Engineer: This site on a DUF596 domain-containing protein from Pseudomonas sets exposed hydrocarbon among small polar residues and acidic loops. How does a nanobody cover the greasy parts while satisfying the polar ones?

Target: MNTINDDLYNLILESAYGFDTGSLWLSILNEFPDESLDNRKEIFLDVMSRLLKEGKARLALQVYLEGSTDDQINQFRDAWPQWDDIDEDTFWVRKDGVACTPGGLVWVYENGAEVWT

Starting nanobody, numbered sequentially along the chain: QVQLVETGGGLVQTGGSLRLSCKASGRTDSIFAMGWFRQAPGKERDFVAKIYRRFRLSTYADSVKGRFTISRDNASNMVYLLMNNLKPEDTAVYYCAAGDGFRGYSREPESYDYWGQGTQVTVSS

Folding the sequences together gives this model.
Amino acid sequence: MNTINDDLYNLILESAYGFDTGSLWLSILNEFPDESLDNRKEIFLDVMSRLLKEGKARLALQVYLEGSTDDQINQFRDAWPQWDDIDEDTFWVRKDGVACTPGGLVWVYENGAEVWT
Amino acid sequence: QVQLVETGGGLVQTGGSLRLSCKASGRTDSIFAMGWFRQAPGKERDFVAKIYRRFRLSTYADSVKGRFTISRDNASNMVYLLMNNLKPEDTAVYYCAAGDGFRGYSREPESYDYWGQGTQVTVSS
Repeated sequence: MNTINDDLYNLILESAYGFDTGSLWLSILNEFPDESLDNRKEIFLDVMSRLLKEGKARLALQVYLEGSTDDQINQFRDAWPQWDDIDEDTFWVRKDGVACTPGGLVWVYENGAEVWT
Repeated sequence: QVQLVETGGGLVQTGGSLRLSCKASGRTDSIFAMGWFRQAPGKERDFVAKIYRRFRLSTYADSVKGRFTISRDNASNMVYLLMNNLKPEDTAVYYCAAGDGFRGYSREPESYDYWGQGTQVTVSS
């Protein structure tokens, strides 16, 4: 899967900026209705990696995640459920309704504010 | 604080079509997802379809994909379910449901906060 260009990145963020990882996933599903789930997963991880590298977001689960951007993205890869275990729009919410991502988005604004989702 | 009212149920022959409507009223600004569930006699309430308020995304149970279409009109707070090529196994009471926040990602009925009274759909052979 090729890295998405700036126009597609910005389009995804129109509905996802300031919201949780689930909204990011839904934005990607909405913009790429013909892509495979595996390719949508890679787009999700690419967008997340870019947000972290650009300093626009951080990841936290009660406390900020540690490690490099790649280390944190690999936590999502390692935690990613099998497609047979979830519906396509609920991959990060287990069948019992409990969120299971390794971290949630914390948005970093130009004034230095960090807003947890 | 959200009220949901379904209309459009009825009796139809196999292969026929119906359109269900759901009007949401009250404090609708917090609704994240709206959808349809159905309950056949002696069975649990099953997911049919949902649509997200902030996205142009609709999702469907496998059993209705290609036959049912969910749509919305945000200006009127209406959600519709167009049911084509109906089968006897589609016979059920259809419920409109709405969920706010994170729980609206789930397809489990327990995750939805608001429910309509239901409308009967009967598909004769």

Analyst: All structures and changes in binding here are computed, and none is measured. At the start, the nanobody's Phe32, Tyr52, Phe55, Leu57 and Tyr105 surround the target's helical Leu26, while its Lys50 and Arg107 form salt bridges to the target's loop residue Asp89.

Engineer: What does F32Q do in CDR1?

Analyst: It ranks better and becomes the working design. Phe32 packs against the target's Leu26, whereas Gln32 only grazes Asp20 and Ser23. The nanobody's Arg103 also gains contacts with the target's Asp96 and Gly97. An amide may suit this polar edge, though the benefit could be indirect.

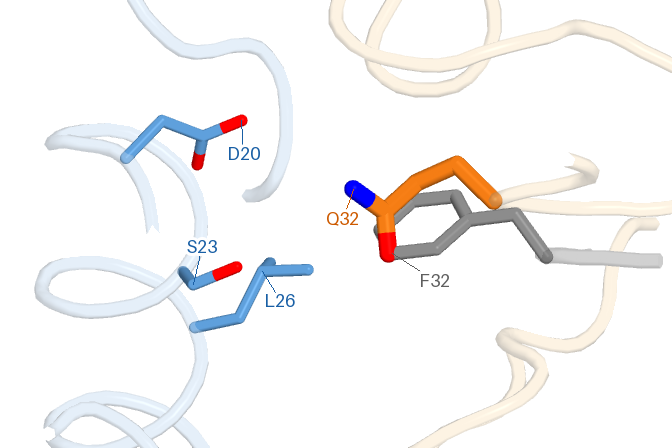
F32Q near the target's Asp20, Ser23 and Leu26, with the old side chain gray, the new one orange and target residues blue. Throughout, dashed lines are the polar contacts of just the one model drawn; the discussion ignores those that don't recur across predictions.

Engineer: And R54K, in CDR2?

Analyst: Predicted binding is weaker, so Arg54 stays. Both side chains reach the target's Ser15 backbone and Phe19, but lysine loses the hydrogen bond to Ser23. Arginine's broader guanidinium group probably bridges more partners.

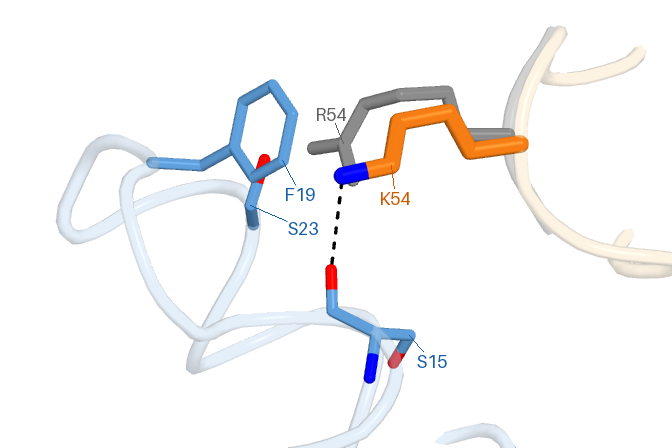
R54K with the target's Ser15, Phe19 and Ser23.

Engineer: How does T59D fare in the same loop?

Analyst: It is predicted to be deleterious and is dropped. Thr59 touches and hydrogen-bonds to the target's Asp89. Aspartate puts a like charge there, and the nanobody's Lys50 and Arg107 both lose their salt bridges to Asp89, suggesting that repulsion disturbs the whole cluster.

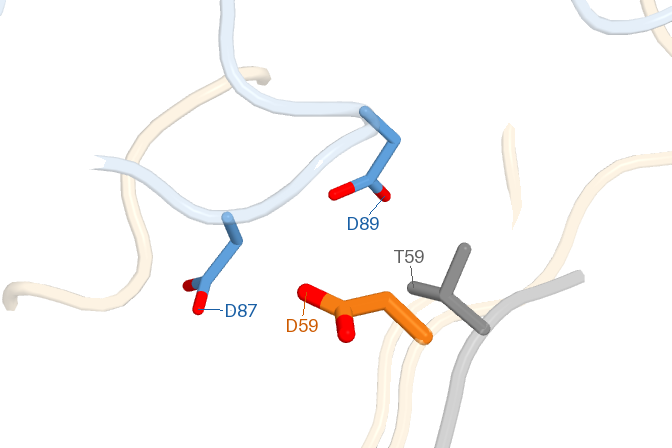
T59D with the target's Asp87 and Asp89.

Engineer: What about Y105R in CDR3?

Analyst: It ranks far worse, and Tyr105 remains. The tyrosine hydrogen-bonds to the target's Asp20 and Ser23 and lies against Gly22, Leu26 and Val93. Arginine gains a salt bridge to Asp20 but gives up Ser23 and Val93. One ion pair may not repay the cost of placing a long, charged side chain against Gly22 and Leu26.

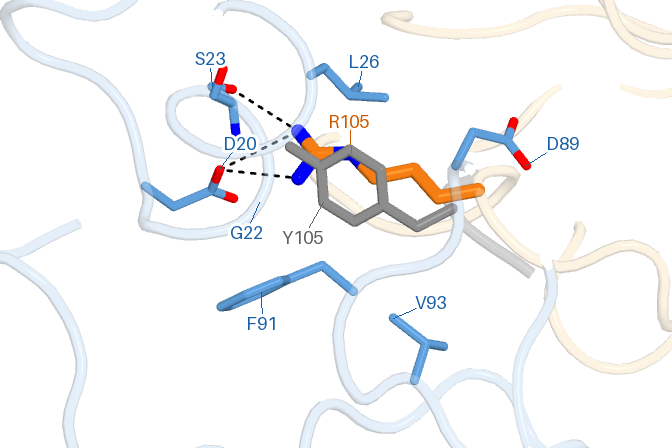
Y105R among the target's Asp20, Gly22, Ser23, Leu26, Asp89, Phe91 and Val93.

Engineer: What happens when R103E reverses a CDR3 charge?

Analyst: The variant is a poorer predicted binder and is set aside. Arg103 hydrogen-bonds to the target's Asp96 backbone and rests on Gly97, while glutamate finds no lasting partner. It cannot donate that hydrogen bond, and the acidic surroundings probably discourage it.

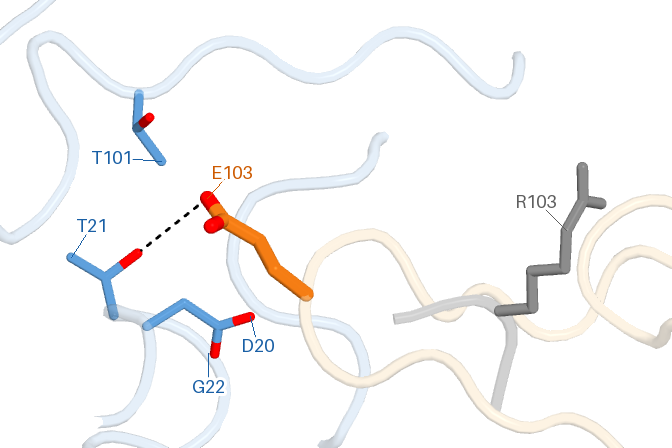
R103E near the target's Asp20, Thr21, Gly22 and Thr101, with the old binder overlaid on the new pose.

Engineer: And Y105Q?

Analyst: This swap is expected to enhance affinity, and it joins F32Q in the working design. Gln105 gives up tyrosine's bonds to the target's Asp20 and Ser23, but keeps Gly22, Leu26 and the backbone-mediated bond to Thr90, and adds a hydrogen bond to the Asp89 backbone. The nanobody's Gln32 now reaches Leu26 too. So the ring is dispensable, and a smaller, neutral donor seems to fit better than tyrosine or arginine.

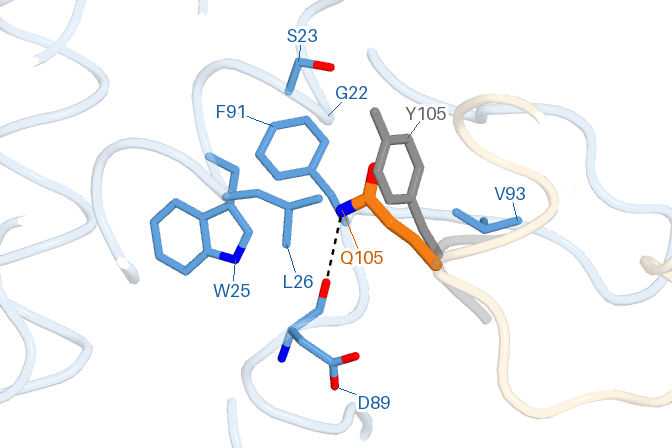
Y105Q among the target's Gly22, Ser23, Trp25, Leu26, Asp89, Phe91 and Val93.

Engineer: Further along CDR3, what does S111R do?

Analyst: Predicted binding is much weaker, so Ser111 is kept. Its backbone pairs with that of the target's Lys95. Arg111 instead touches and hydrogen-bonds to Gly97, while the nanobody's Arg103 loses both Asp96 and Gly97. The two arginines may be competing for one stretch of loop.

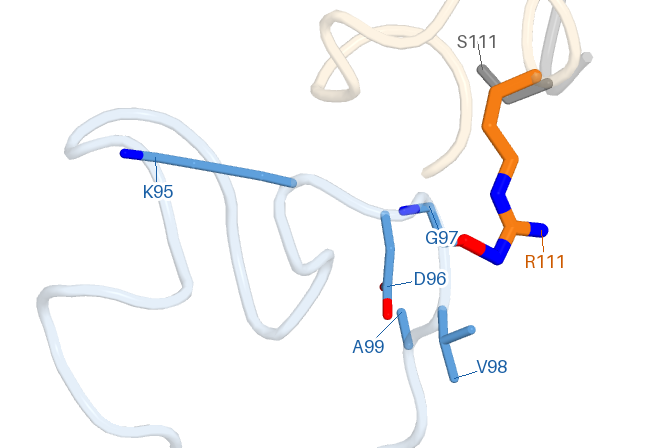
S111R beside the target's Lys95, Asp96, Gly97, Val98 and Ala99.

Engineer: Back in CDR2, how does F55W compare?

Analyst: It is a far poorer predicted binder and is not kept. Phe55 lies on the target's Leu26, Ser27 and Asn30. Tryptophan retains these, touches Ser23 and hydrogen-bonds to Ser15 and Ser27, although the nanobody's Gln32 loses Leu26. The added contacts do not explain the result, but the larger ring may crowd the helix.

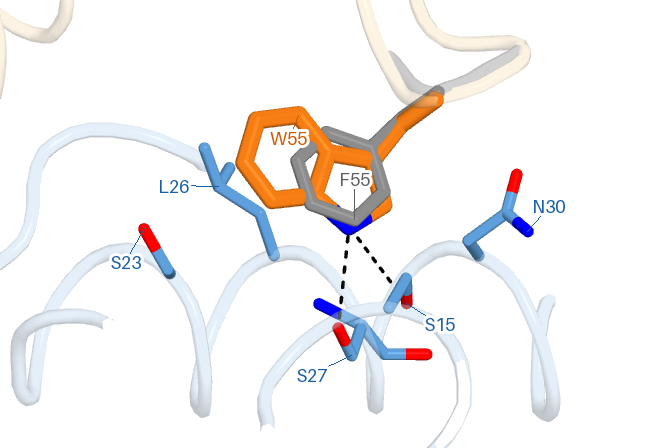
F55W against the target's Ser15, Ser23, Leu26, Ser27 and Asn30.

Engineer: What if E108Q removes a charge from CDR3?

Analyst: That is expected to reduce affinity sharply, so Glu108 stays. It lies against the target's Lys95, whereas glutamine holds no steady contact. The backbone bond between the nanobody's Ser111 and Lys95 goes too, as do contacts made by its Gln32 and Phe102. Attraction to the lysine plausibly helps position CDR3.

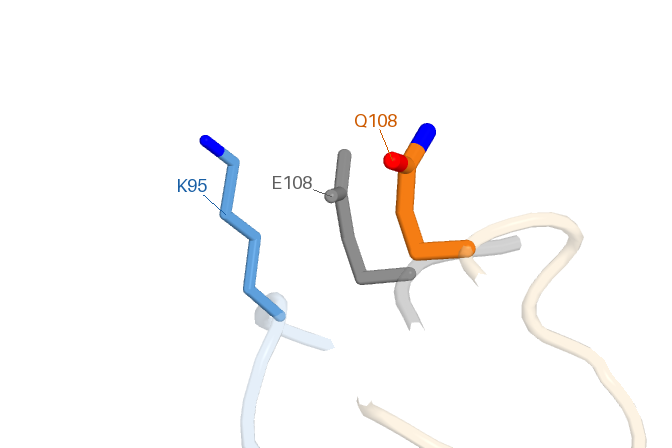
E108Q with the target's Lys95.

Engineer: What does the round with T59Y show?

Analyst: It ranks far better and enters the working design. By now Thr59 merely touches the target's Asp89. Tyrosine spans both Glu88 and Asp89 and hydrogen-bonds to Glu88. Its length and neutral hydroxyl probably let it engage the acidic loop without the repulsion that aspartate brings.

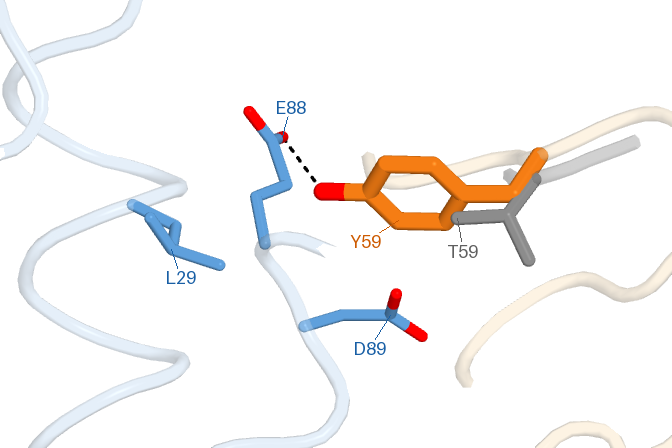
T59Y with the target's Leu29, Glu88 and Asp89.

Engineer: With those swaps in place, what about reverting with Q32F?

Analyst: The reversal ranks worse, and Gln32 is retained. Here glutamine both touches the target's Leu26 and hydrogen-bonds to Ser23, while phenylalanine manages only Leu26. The nanobody's Phe55 also loses Ser15, and its Gln105 loses Thr90. Glutamine is thus preferred in both backgrounds, consistent with a partly polar spot.

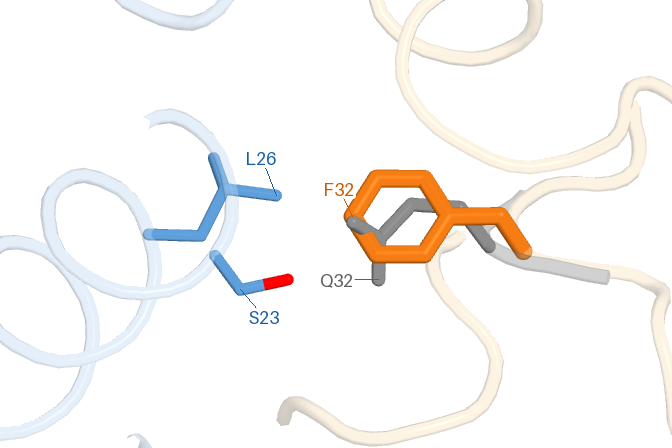
Q32F with the target's Ser23 and Leu26.

Engineer: And F102S in CDR3?

Analyst: It is predicted to be strongly deleterious and is discarded. Phe102 nestles among the target's Asp20, Gly22, Phe91, Val93 and Ala99, but serine just brushes Asp20. The pose shifts, and the nanobody's Gln32 and Arg103 lose hydrogen bonds. The ring appears to be a hydrophobic anchor for its neighbors.

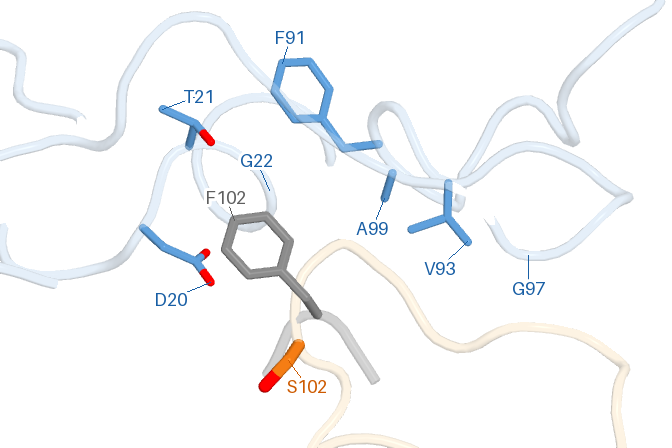
F102S among the target's Asp20, Thr21, Gly22, Phe91, Val93, Gly97 and Ala99.

Engineer: How does L57P do in CDR2?

Analyst: It ranks much worse, leaving Leu57 in place. Leucine covers the target's Leu26, Leu29 and Asn30. With proline the complex cannot be placed reliably, so its contacts are unknown. Shorter reach and a constrained backbone are both possible causes.

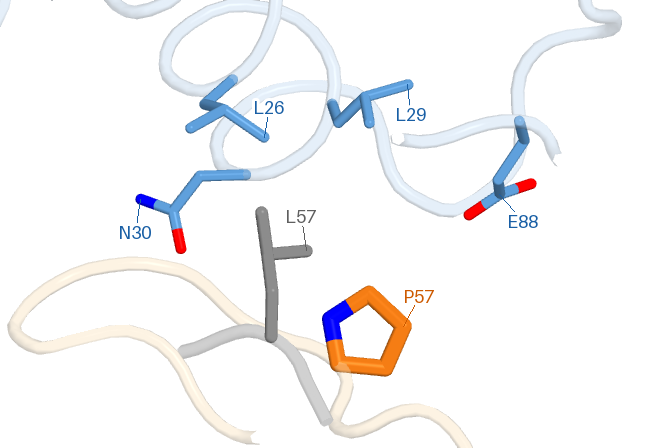
L57P overlaid on the earlier design's pose, with the target's Leu26, Leu29, Asn30 and Glu88.

Engineer: F55Y adds just a hydroxyl. What follows?

Analyst: Predicted binding is far weaker, and Phe55 stays. Its ring fits against the target's Ser15, Leu26, Ser27 and Asn30, while the tyrosine variant yields no trustworthy arrangement. Taken with tryptophan, this suggests little spare room, though there are no contacts to confirm it.

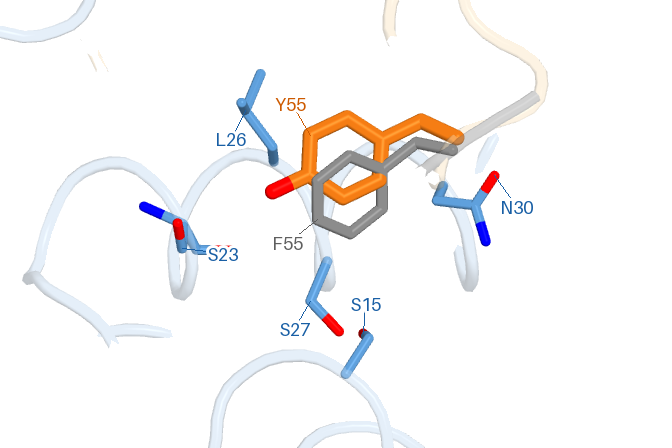
F55Y overlaid on the earlier design's pose, with the target's Ser15, Ser23, Leu26, Ser27 and Asn30.

Engineer: What about Y52P, also in CDR2?

Analyst: A large loss of affinity is expected, so Tyr52 is kept. It links the target's helix and acidic loop, touching Leu26 and hydrogen-bonding to Asp89. The proline variant's position on the target is uncertain. It lacks both ring surface and hydroxyl, and may also distort CDR2.

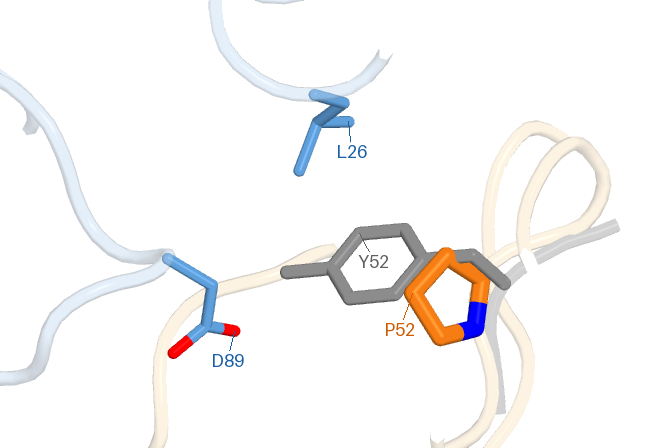
Y52P overlaid on the earlier design's pose, with the target's Leu26 and Asp89.

Engineer: And F55Q?

Analyst: It ranks worse and is not adopted. Glutamine keeps phenylalanine's contacts with the target's Leu26, Ser27 and Asn30 and hydrogen-bonds to Ser23 and Ser27. However, it leaves Ser15, the nanobody's Gln32 loses its bond to Ser23, and its Arg54 loses the one to Ser15. The new bonds seem to come at the neighbors' expense.

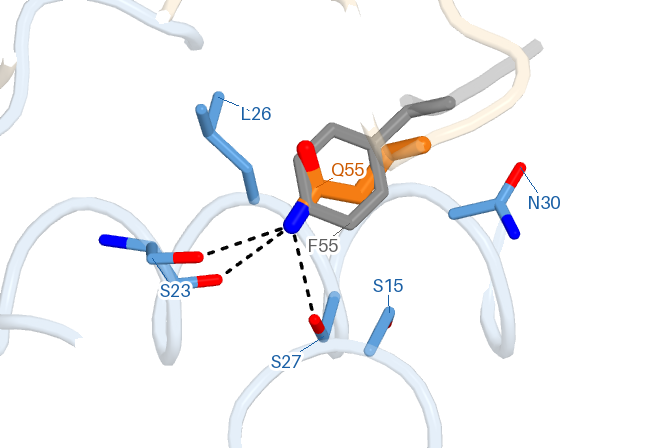
F55Q against the target's Ser15, Ser23, Leu26, Ser27 and Asn30.

Engineer: Which design is best overall?

Analyst: F32Q+T59Y+Y105Q, which ranks far better than the start and has a confidently predicted interface.

Final nanobody: QVQLVETGGGLVQTGGSLRLSCKASGRTDSIQAMGWFRQAPGKERDFVAKIYRRFRLSYYADSVKGRFTISRDNASNMVYLLMNNLKPEDTAVYYCAAGDGFRGQSREPESYDYWGQGTQVTVSS

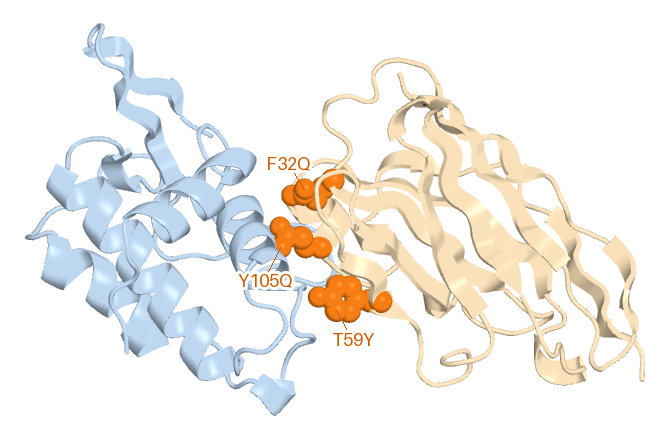
The final complex, with the target pale blue, the binder pale orange and side chains that differ from the start as orange spheres.

Engineer: So what does this target want from a binder?

Analyst: The predictions favor nonpolar cover for the target's Leu26 helix from the nanobody's Tyr52, Phe55 and Leu57, with Phe102 on the target's Phe91 and Val93 patch. Around that core, they favor neutral amides at binder positions 32 and 105, and arginines at 54 and 103 donating to the target's backbone. The target's acidic Asp87 to Asp89 loop is met by the nanobody's Lys50, Arg107 and Tyr59, while the target's Lys95 is best served by Glu108 and the small Ser111.

They disfavor acids at binder positions 59 and 103, arginine at 105 or 111, proline at 52 or 57, serine at 102, and larger or more polar replacements for Phe55. An extra hydrogen bond or salt bridge is not enough, since several swaps gain one and still rank worse.